User: The target is a bacterial PTS EIIA type-4 domain-containing protein.

Target sequence: MTGIILLTYGRIGYELLEAAGHIMNQSVEQIKVINVYDDPDTANILPGQIEKAIEQLISAGQCLILTDLRGCTHFNIARQFVEPPRVSLVSGLNLPMLLRVLHHRDENLVTLSHFAEEGGVMGISITSDAPTTEGRFL

Starting minibinder: GDEELIRRLAELAARLAASISGGGGEVLLEIEDVLDEMEAAGMIDLFEAHEIRHYLAERYFRARRELRERERRRRRHHQ

Predicted starting complex, target first:
């Protein structure tokens, strides 16, 4: 089972994980949530947080880092820990991506990283019609 | 035991509050170690650990923001 790190501005990762847990009605394991706060001290703290999270999760053989914004400071810090085939990084985290990853956690890391990308992209679409009054959605 | 971990967490929270001007990053890492031990011991689950971590970190970074704002005001006054 792949270890997962959610690395986001603020509580975005935590809120996504909470929502995903409710949707799947499952306990979640081998997941670390790292909140990034806007502070000069973050650059000093964050590498240690990521390294520790990887060390705690890598006993499962592999780790996937999911992050929100490509190209930001914490993305660039996390990129330094990428080590195929054991550690991978996918950016653009959204709820569809996280759900897809959680459903496929027993796949190898390359395959799981592709599921993450596909989940995130396929979760984005334009809806141009309204439902009927009896077709109201949850 | 469990009481020792709780005491350790309280001590670290106090040190974090005292570290607003600097050095709090190391204290935050120690807090993560204690929370990980508490989670491994079954005292808290993943979500409870996250709530505690967020509560302490948010208070710490908010206080640092306020300190930076006071320092900016002082520099303007001394120009």
């Amino acid at each position: 089972m792949t270890g997962i790190i959610l690395l986001t501005y603020g509580r975005i990762g935590y809120e996504l994980l909470e929502a995903a847990g409710h949707i799947m009605n499952q306990s979640v394991e081998q997941i670390k949530v790292i909140n990034v706060y806007d502070d000069p001290d973050t650059a000093n703290i964050l590498p240690g947080q990521i390294e520790k999270a990887i060390e705690q999760l890598i006993s499962a053989g592999q780790c996937l880092i999911l992050t929100d914004l490509r190209g930001c400071t914490h993305f660039n810090i996390a990129r330094q820990f990428v080590e195929p085939p054991r550690v991978s990084l996918v950016s653009g985290l959204n709820l569809p991506m996280l759900l897809r990853v959680l459903h496929h956690r027993d796949e190898n890391l390359v395959t799981l990283s592709h599921f993450a990308e596909e989940g995130g992209v396929m979760g984005i679409s334009i809806t141009s019609d309204a439902p009927t009054t009896e077709g109201r959605f949850l | 035991g469990d009481e020792e971990l709780i005491r350790r967490l309280a001590e670290l929270a106090a040190r974090l509050a005292a570290s607003i001007s600097g050095g709090g990053g190391e204290v935050l890492l120690e807090i993560e170690d204690v929370l990980d031990e508490m989670e491994a011991a079954g005292m808290i689950d993943l979500f409870e650990a996250h709530e505690i971590r967020h509560y302490l970190a948010e208070r710490y970074f908010r206080a640092r923001r306020e300190l930076r704002e006071r320092e900016r005001r002082r520099r303007r006054h001394h120009q």

Model: All structures and outcomes here are computed predictions of the interface, and none is a laboratory measurement.

User: The first candidate changes binder Glu32 to Lys and Phe47 to Val. Glu32 hydrogen-bonds to target Gln49, and Phe47 lies against target Tyr14, Leu17, Glu18 and Val28. What happens?

Model: It is predicted to bind worse, with no reliable placement on the target. Reversing a charge and shrinking an aromatic contact could each be responsible.

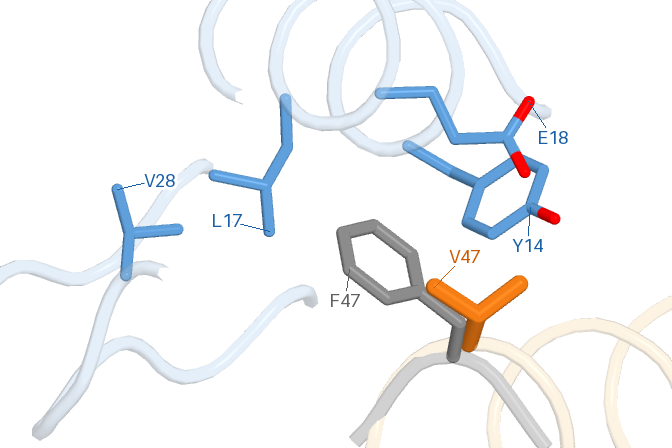
Phe47 to Val near target Tyr14, Leu17, Glu18 and Val28, with the old side chain gray, the new orange and target residues blue. Only one of the repeated predictions is pictured each time, with dashes for its possible hydrogen bonds; some don't hold up in repeat predictions, and the text doesn't count them.

User: What about Arg64 to Lys and Arg68 to Lys? Both binder arginines form salt bridges with target Asp39.

Model: Predicted affinity decreases, and the binding mode becomes uncertain. Lysine keeps the charge, so arginine's reach or broad hydrogen-bonding tip may matter at one or both sites.

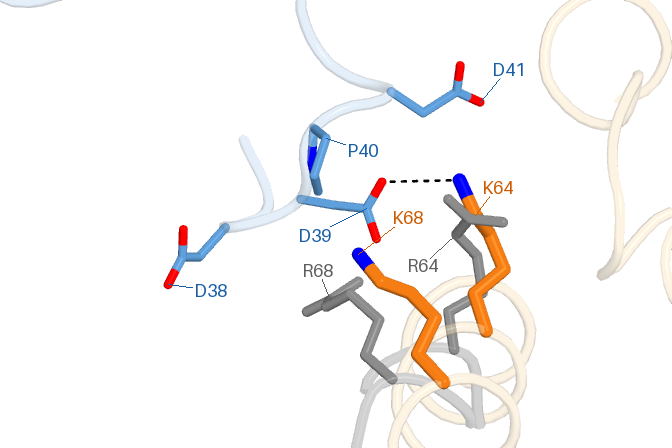
Arg64 to Lys and Arg68 to Lys near target Asp39.

User: And Glu32 to His alone, replacing the partner of target Gln49?

Model: This is predicted to bind worse, again without a dependable pose. A negative charge may suit this spot near target Lys52.

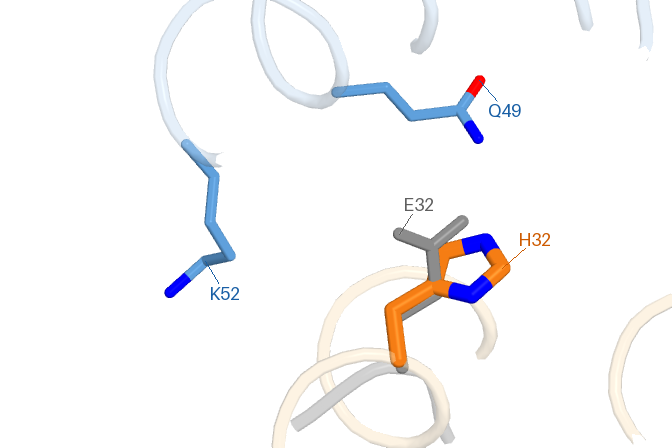
Glu32 to His near target Gln49 and Lys52.

User: Gly24, in binder helix 2, grazes target Asp41. How does Gly24 to Ile fare?

Model: Predicted affinity falls, and no trustworthy complex emerges. A branched side chain may crowd the site or restrict the backbone.

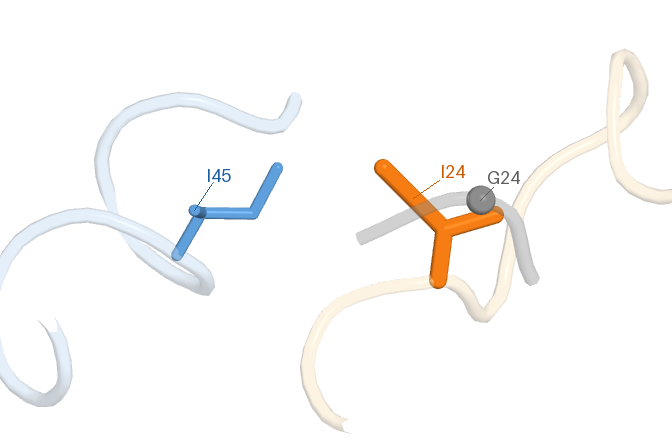
Gly24 to Ile near target Ile45.

User: Next come Glu32 to Asp and His54 to Phe. Glu32 bonds to target Gln49, while His54 contacts target Arg11 and hydrogen-bonds to Tyr37.

Model: Predicted binding is about the same, so the parent stays. Asp32 only brushes target Gln49 and Lys52, and Phe54 rests against Arg11 and Tyr37. The old hydrogen bonds appear dispensable, at least in this combination.

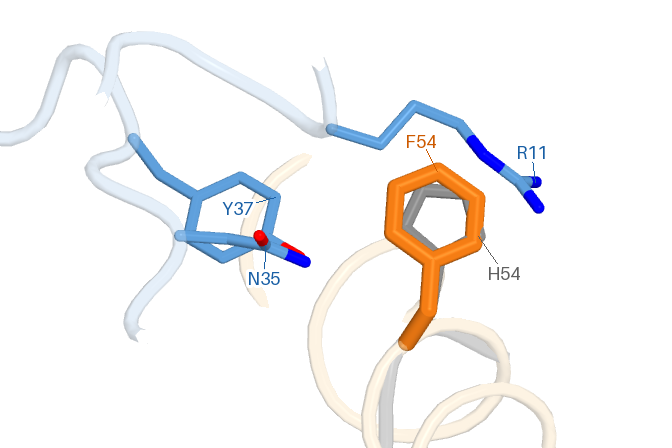
His54 to Phe near target Arg11, Asn35 and Tyr37.

User: What of His50 to Asn with Arg64 to Lys? His50 touches target Tyr14 and Val33, and Arg64 pairs with target Asp39.

Model: Predicted affinity hardly moves. Asn50 keeps the same neighbors, and Lys64 bridges to target Asp39 and Asp41. This suggests that binder position 68 is the more sensitive one in the double lysine candidate.

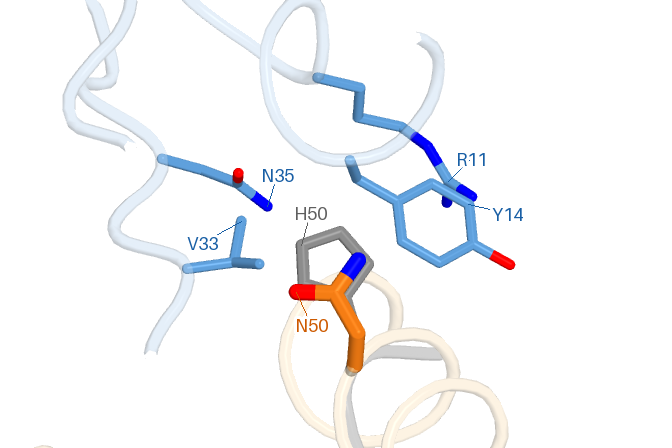
His50 to Asn near target Tyr14 and Val33.

User: Leu46, in binder helix 3, only just reaches target Leu17, Val28 and Ile31. What does Leu46 to Phe do?

Model: It is predicted to bind far better and becomes the parent. Phe46 settles against target Leu17 and Val28, probably covering a hydrophobic patch that leucine underfills. Elsewhere, binder Leu29 gains target Gly48 and binder Phe61 gains target Ile45, while binder Phe47 loses Leu17 and binder Gly25 loses its backbone hydrogen bond to Asp41.

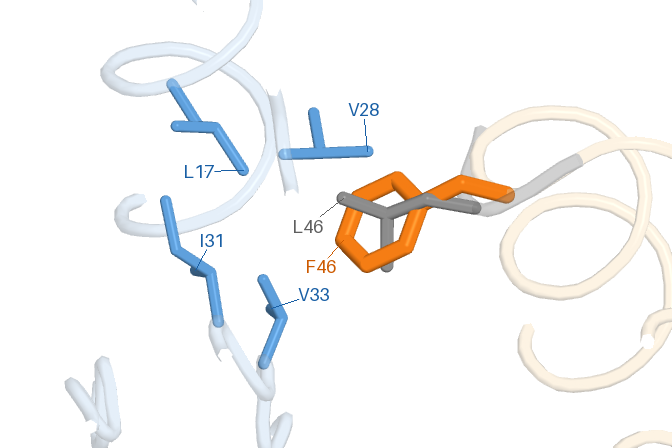
Leu46 to Phe near target Leu17, Val28, Ile31 and Val33.

User: How about Glu58 to Lys, where the binder glutamate skims target Tyr37?

Model: Predicted affinity decreases. Lys58 skims Tyr37 too, so the contacts don't explain it. Repulsion from target Arg11 is one possibility.

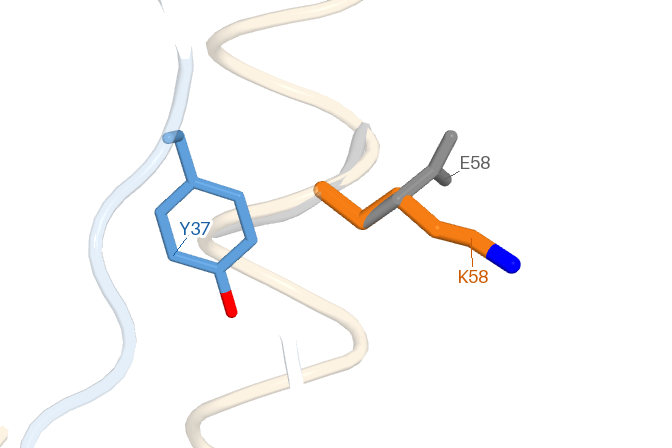
Glu58 to Lys near target Tyr37.

User: Now take Phe47 to Tyr and His54 to Phe. In this parent, Phe47 touches target Tyr14, Glu18 and Val28, and His54 meets Arg11 and hydrogen-bonds to Tyr37.

Model: Modelled binding is essentially unchanged. Tyr47 keeps target Tyr14 and Val28 but loses Glu18, and Phe54 keeps its neighbors without the hydrogen bond. Rings of similar size seem to cover these surfaces comparably.

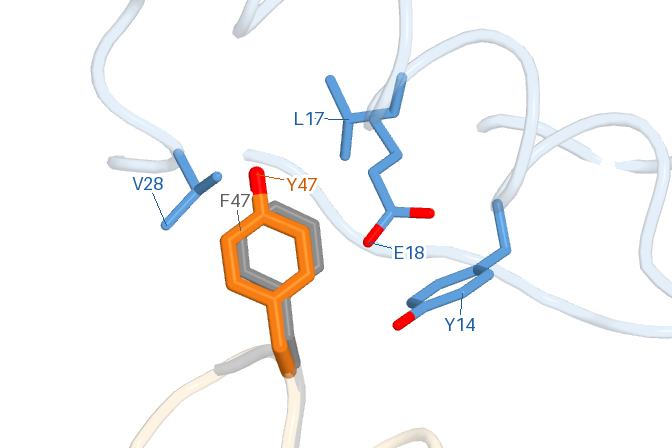
Phe47 to Tyr near target Tyr14, Leu17, Glu18 and Val28.

User: And Asp33 to Met with Arg68 to Asn? Asp33 forms a salt bridge with target Lys52, and Arg68 forms one with target Asp39 while touching Pro40.

Model: The pair is predicted to bind worse. Met33 merely leans on Lys52, and Asn68 makes no lasting contact. Losing the charge pairing is the likely cost, though the blame can't be divided.

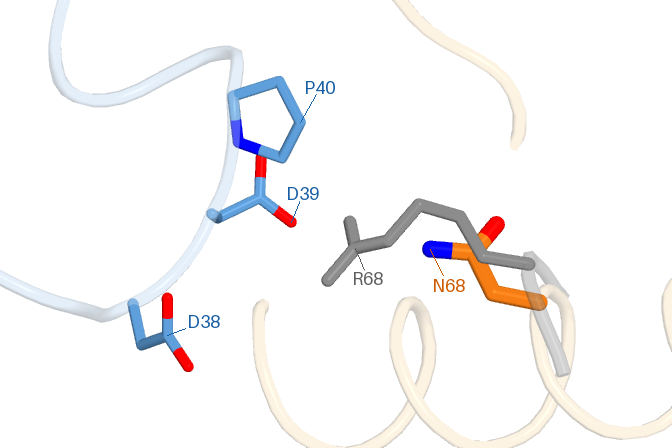
Arg68 to Asn near target Asp38, Asp39 and Pro40.

User: What about Glu32 to Asp with His54 to Gln? Glu32 now only brushes target Gln49 and Lys52, and His54 sits against Arg11 and Tyr37, hydrogen-bonding to the latter.

Model: Predicted affinity increases, and both substitutions carry forward. Asp32 stays peripheral, while Gln54 contacts target Arg11, Tyr14 and Asn35, hydrogen-bonding to Asn35. Binder Glu58 gains a salt bridge with Arg11 and contact with Tyr37, though binder His50 loses a hydrogen bond to Asn35. The rearranged polar network may explain the gain, but neither substitution is tested alone.

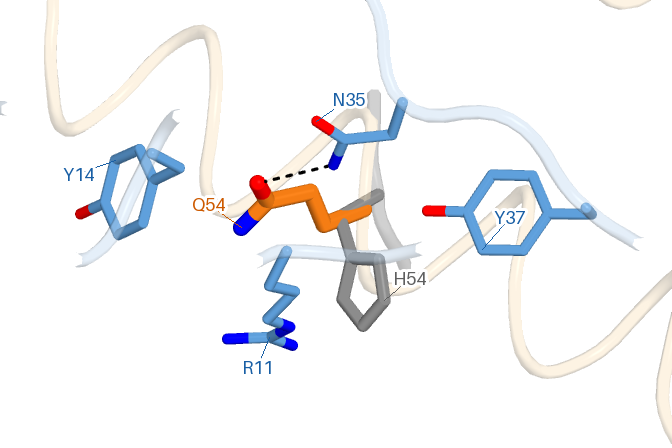
His54 to Gln near target Arg11, Tyr14, Asn35 and Tyr37.

User: Next are Asp33 to Gly and Glu51 to Gln. Asp33 pairs with target Lys52, while Glu51 pairs with target Arg11 and lies against Tyr14, hydrogen-bonding to it.

Model: The prediction is about level with the parent. Both residues lose their salt bridges, though Gln51 still bonds to Tyr14. These bridges may add little, which points toward Arg68 as the costlier loss in the Met33 and Asn68 candidate.

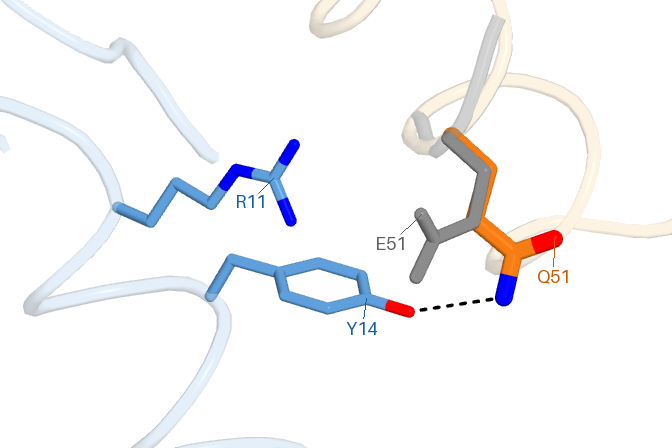
Glu51 to Gln near target Arg11 and Tyr14.

User: What follows from Asp36 to His and Gln54 to Leu? Asp36 forms a salt bridge with target Lys52 and a hydrogen bond with Gln56, and Gln54 bonds to target Asn35.

Model: This candidate is predicted to bind worse. His36 simply touches Gln56, and Leu54 keeps target Arg11, Tyr14 and Asn35 as neighbors without the hydrogen bond. Lost polar bonding at either site could be the cause.

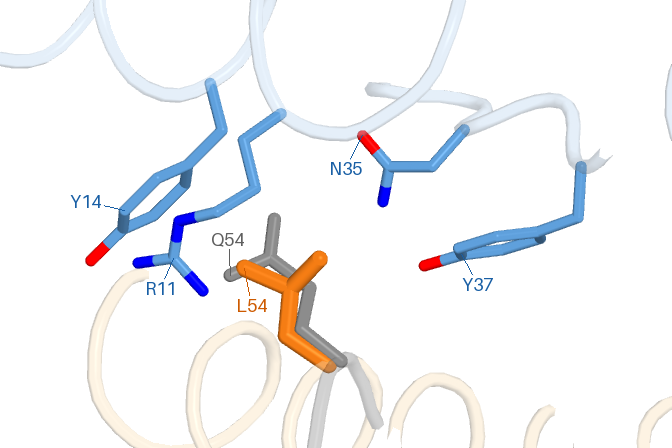
Gln54 to Leu near target Arg11, Tyr14, Asn35 and Tyr37.

User: And Phe47 to Trp with His50 to Gln? Phe47 contacts target Tyr14, Glu18 and Val28, and His50 contacts Tyr14 and Val33.

Model: Predicted binding improves, making this the parent. Trp47 keeps those neighbors and adds target Leu17, while Gln50 retains Tyr14 and Val33. The larger ring plausibly covers more of the hydrophobic patch, although Gln50 may also contribute.

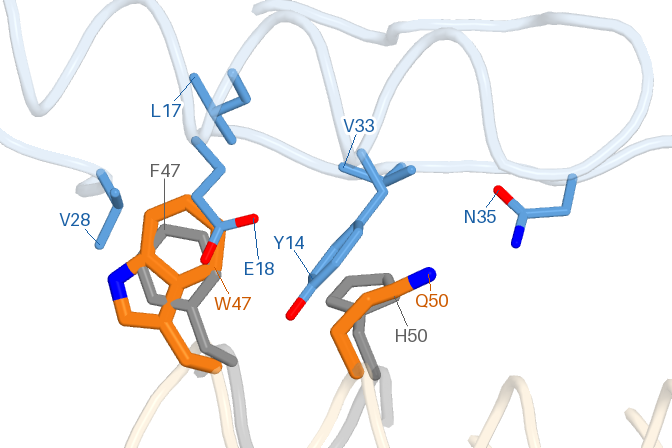
Phe47 to Trp and His50 to Gln near target Tyr14, Leu17, Glu18, Val28 and Val33.

User: How does Glu51 to Asp fare, given the glutamate's bonds to target Arg11 and Tyr14?

Model: Predicted affinity holds steady. The shorter Asp51 keeps only the hydrogen bond to Tyr14, again suggesting that its salt bridge is optional.

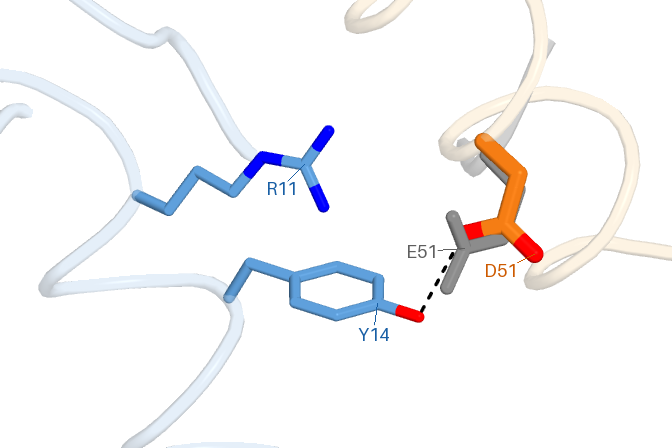
Glu51 to Asp near target Arg11 and Tyr14.

User: What of Ile44 to Val with Phe61 to Tyr? Ile44, in a binder loop, has no consistent target contact, and Phe61 touches target Tyr37, Asp39 and Ile45.

Model: They are predicted to bind about as well as the parent. Val44 also stays clear, and Tyr61 keeps Tyr37 and Asp39 but loses Ile45, apparently a minor contact.

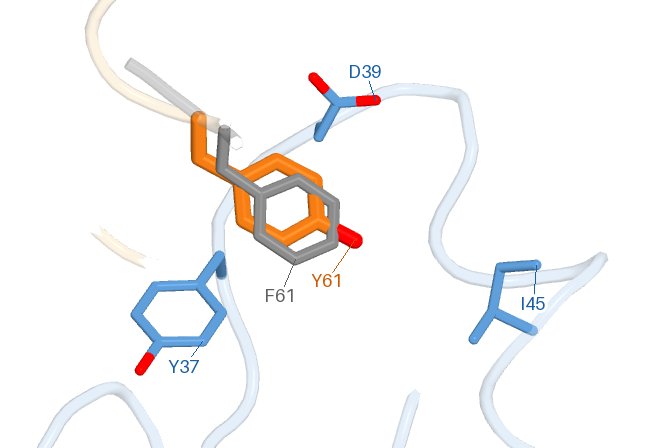
Phe61 to Tyr near target Tyr37, Asp39 and Ile45.

User: And Phe61 to Met, replacing the ring against target Tyr37, Asp39 and Ile45?

Model: Computed affinity stays similar. Met61 trades target Ile45 for Thr42, and binder Gly23 and Gly24 gain backbone hydrogen bonds to target Asp41. An aromatic ring seems unnecessary here.

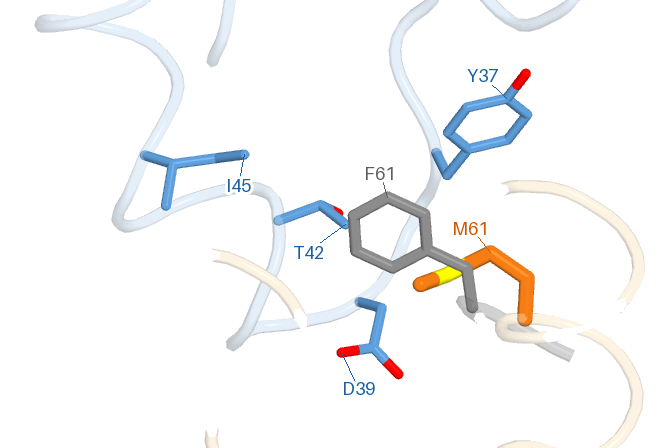
Phe61 to Met near target Tyr37, Asp39, Thr42 and Ile45.

User: What about Phe61 to Tyr alone, at that same site beside target Tyr37, Asp39 and Ile45?

Model: Predicted binding is again much the same. Tyr61 keeps Tyr37 and Asp39 and loses Ile45, so the hydroxyl seems to bring no net benefit.

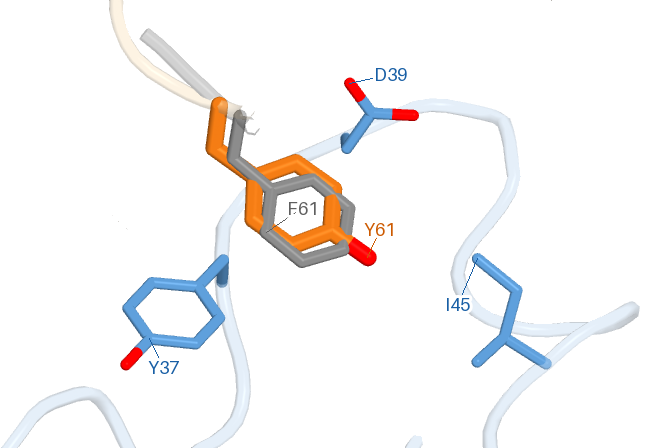
Phe61 to Tyr alone near target Tyr37, Asp39 and Ile45.

User: Which design is best overall, and what does this target want?

Model: The best carries Glu32 to Asp, Leu46 to Phe, Phe47 to Trp, His50 to Gln and His54 to Gln. It has a confidently modelled interface and is predicted to bind far better than the starting design.

Final sequence: GDEELIRRLAELAARLAASISGGGGEVLLEIDDVLDEMEAAGMIDFWEAQEIRQYLAERYFRARRELRERERRRRRHHQ

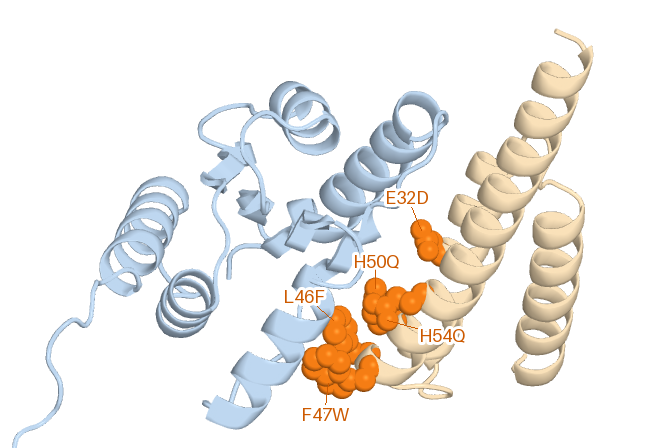
The final complex, with the target pale blue, the binder pale orange and side chains that differ from the start as orange spheres.

The predictions favor large aromatics at binder positions 46 and 47, over target Leu17 and Val28, with Phe46 the clearest single gain. Further along helix 3, they favor Gln50 against target Tyr14 and Val33, Gln54 bonding to target Asn35, and Glu58 facing target Arg11. Positive side chains at binder 64 and 68 suit target Asp39, preferably with arginine at 68. In helix 2, acids at binder 32 and 36 suit the surface around target Lys32 and Lys52. Several of these preferences rest on paired substitutions.

Binder position 51 accepts Glu, Gln or Asp, each bonding to target Tyr14, and position 61 accepts Phe, Tyr or Met against target Tyr37. The predictions disfavor Ile at binder 24, His at 32 and Lys at 58. Less certainly, they also count against shrinking position 47, replacing Arg68, or removing the polar bonds at 36 and 54 together.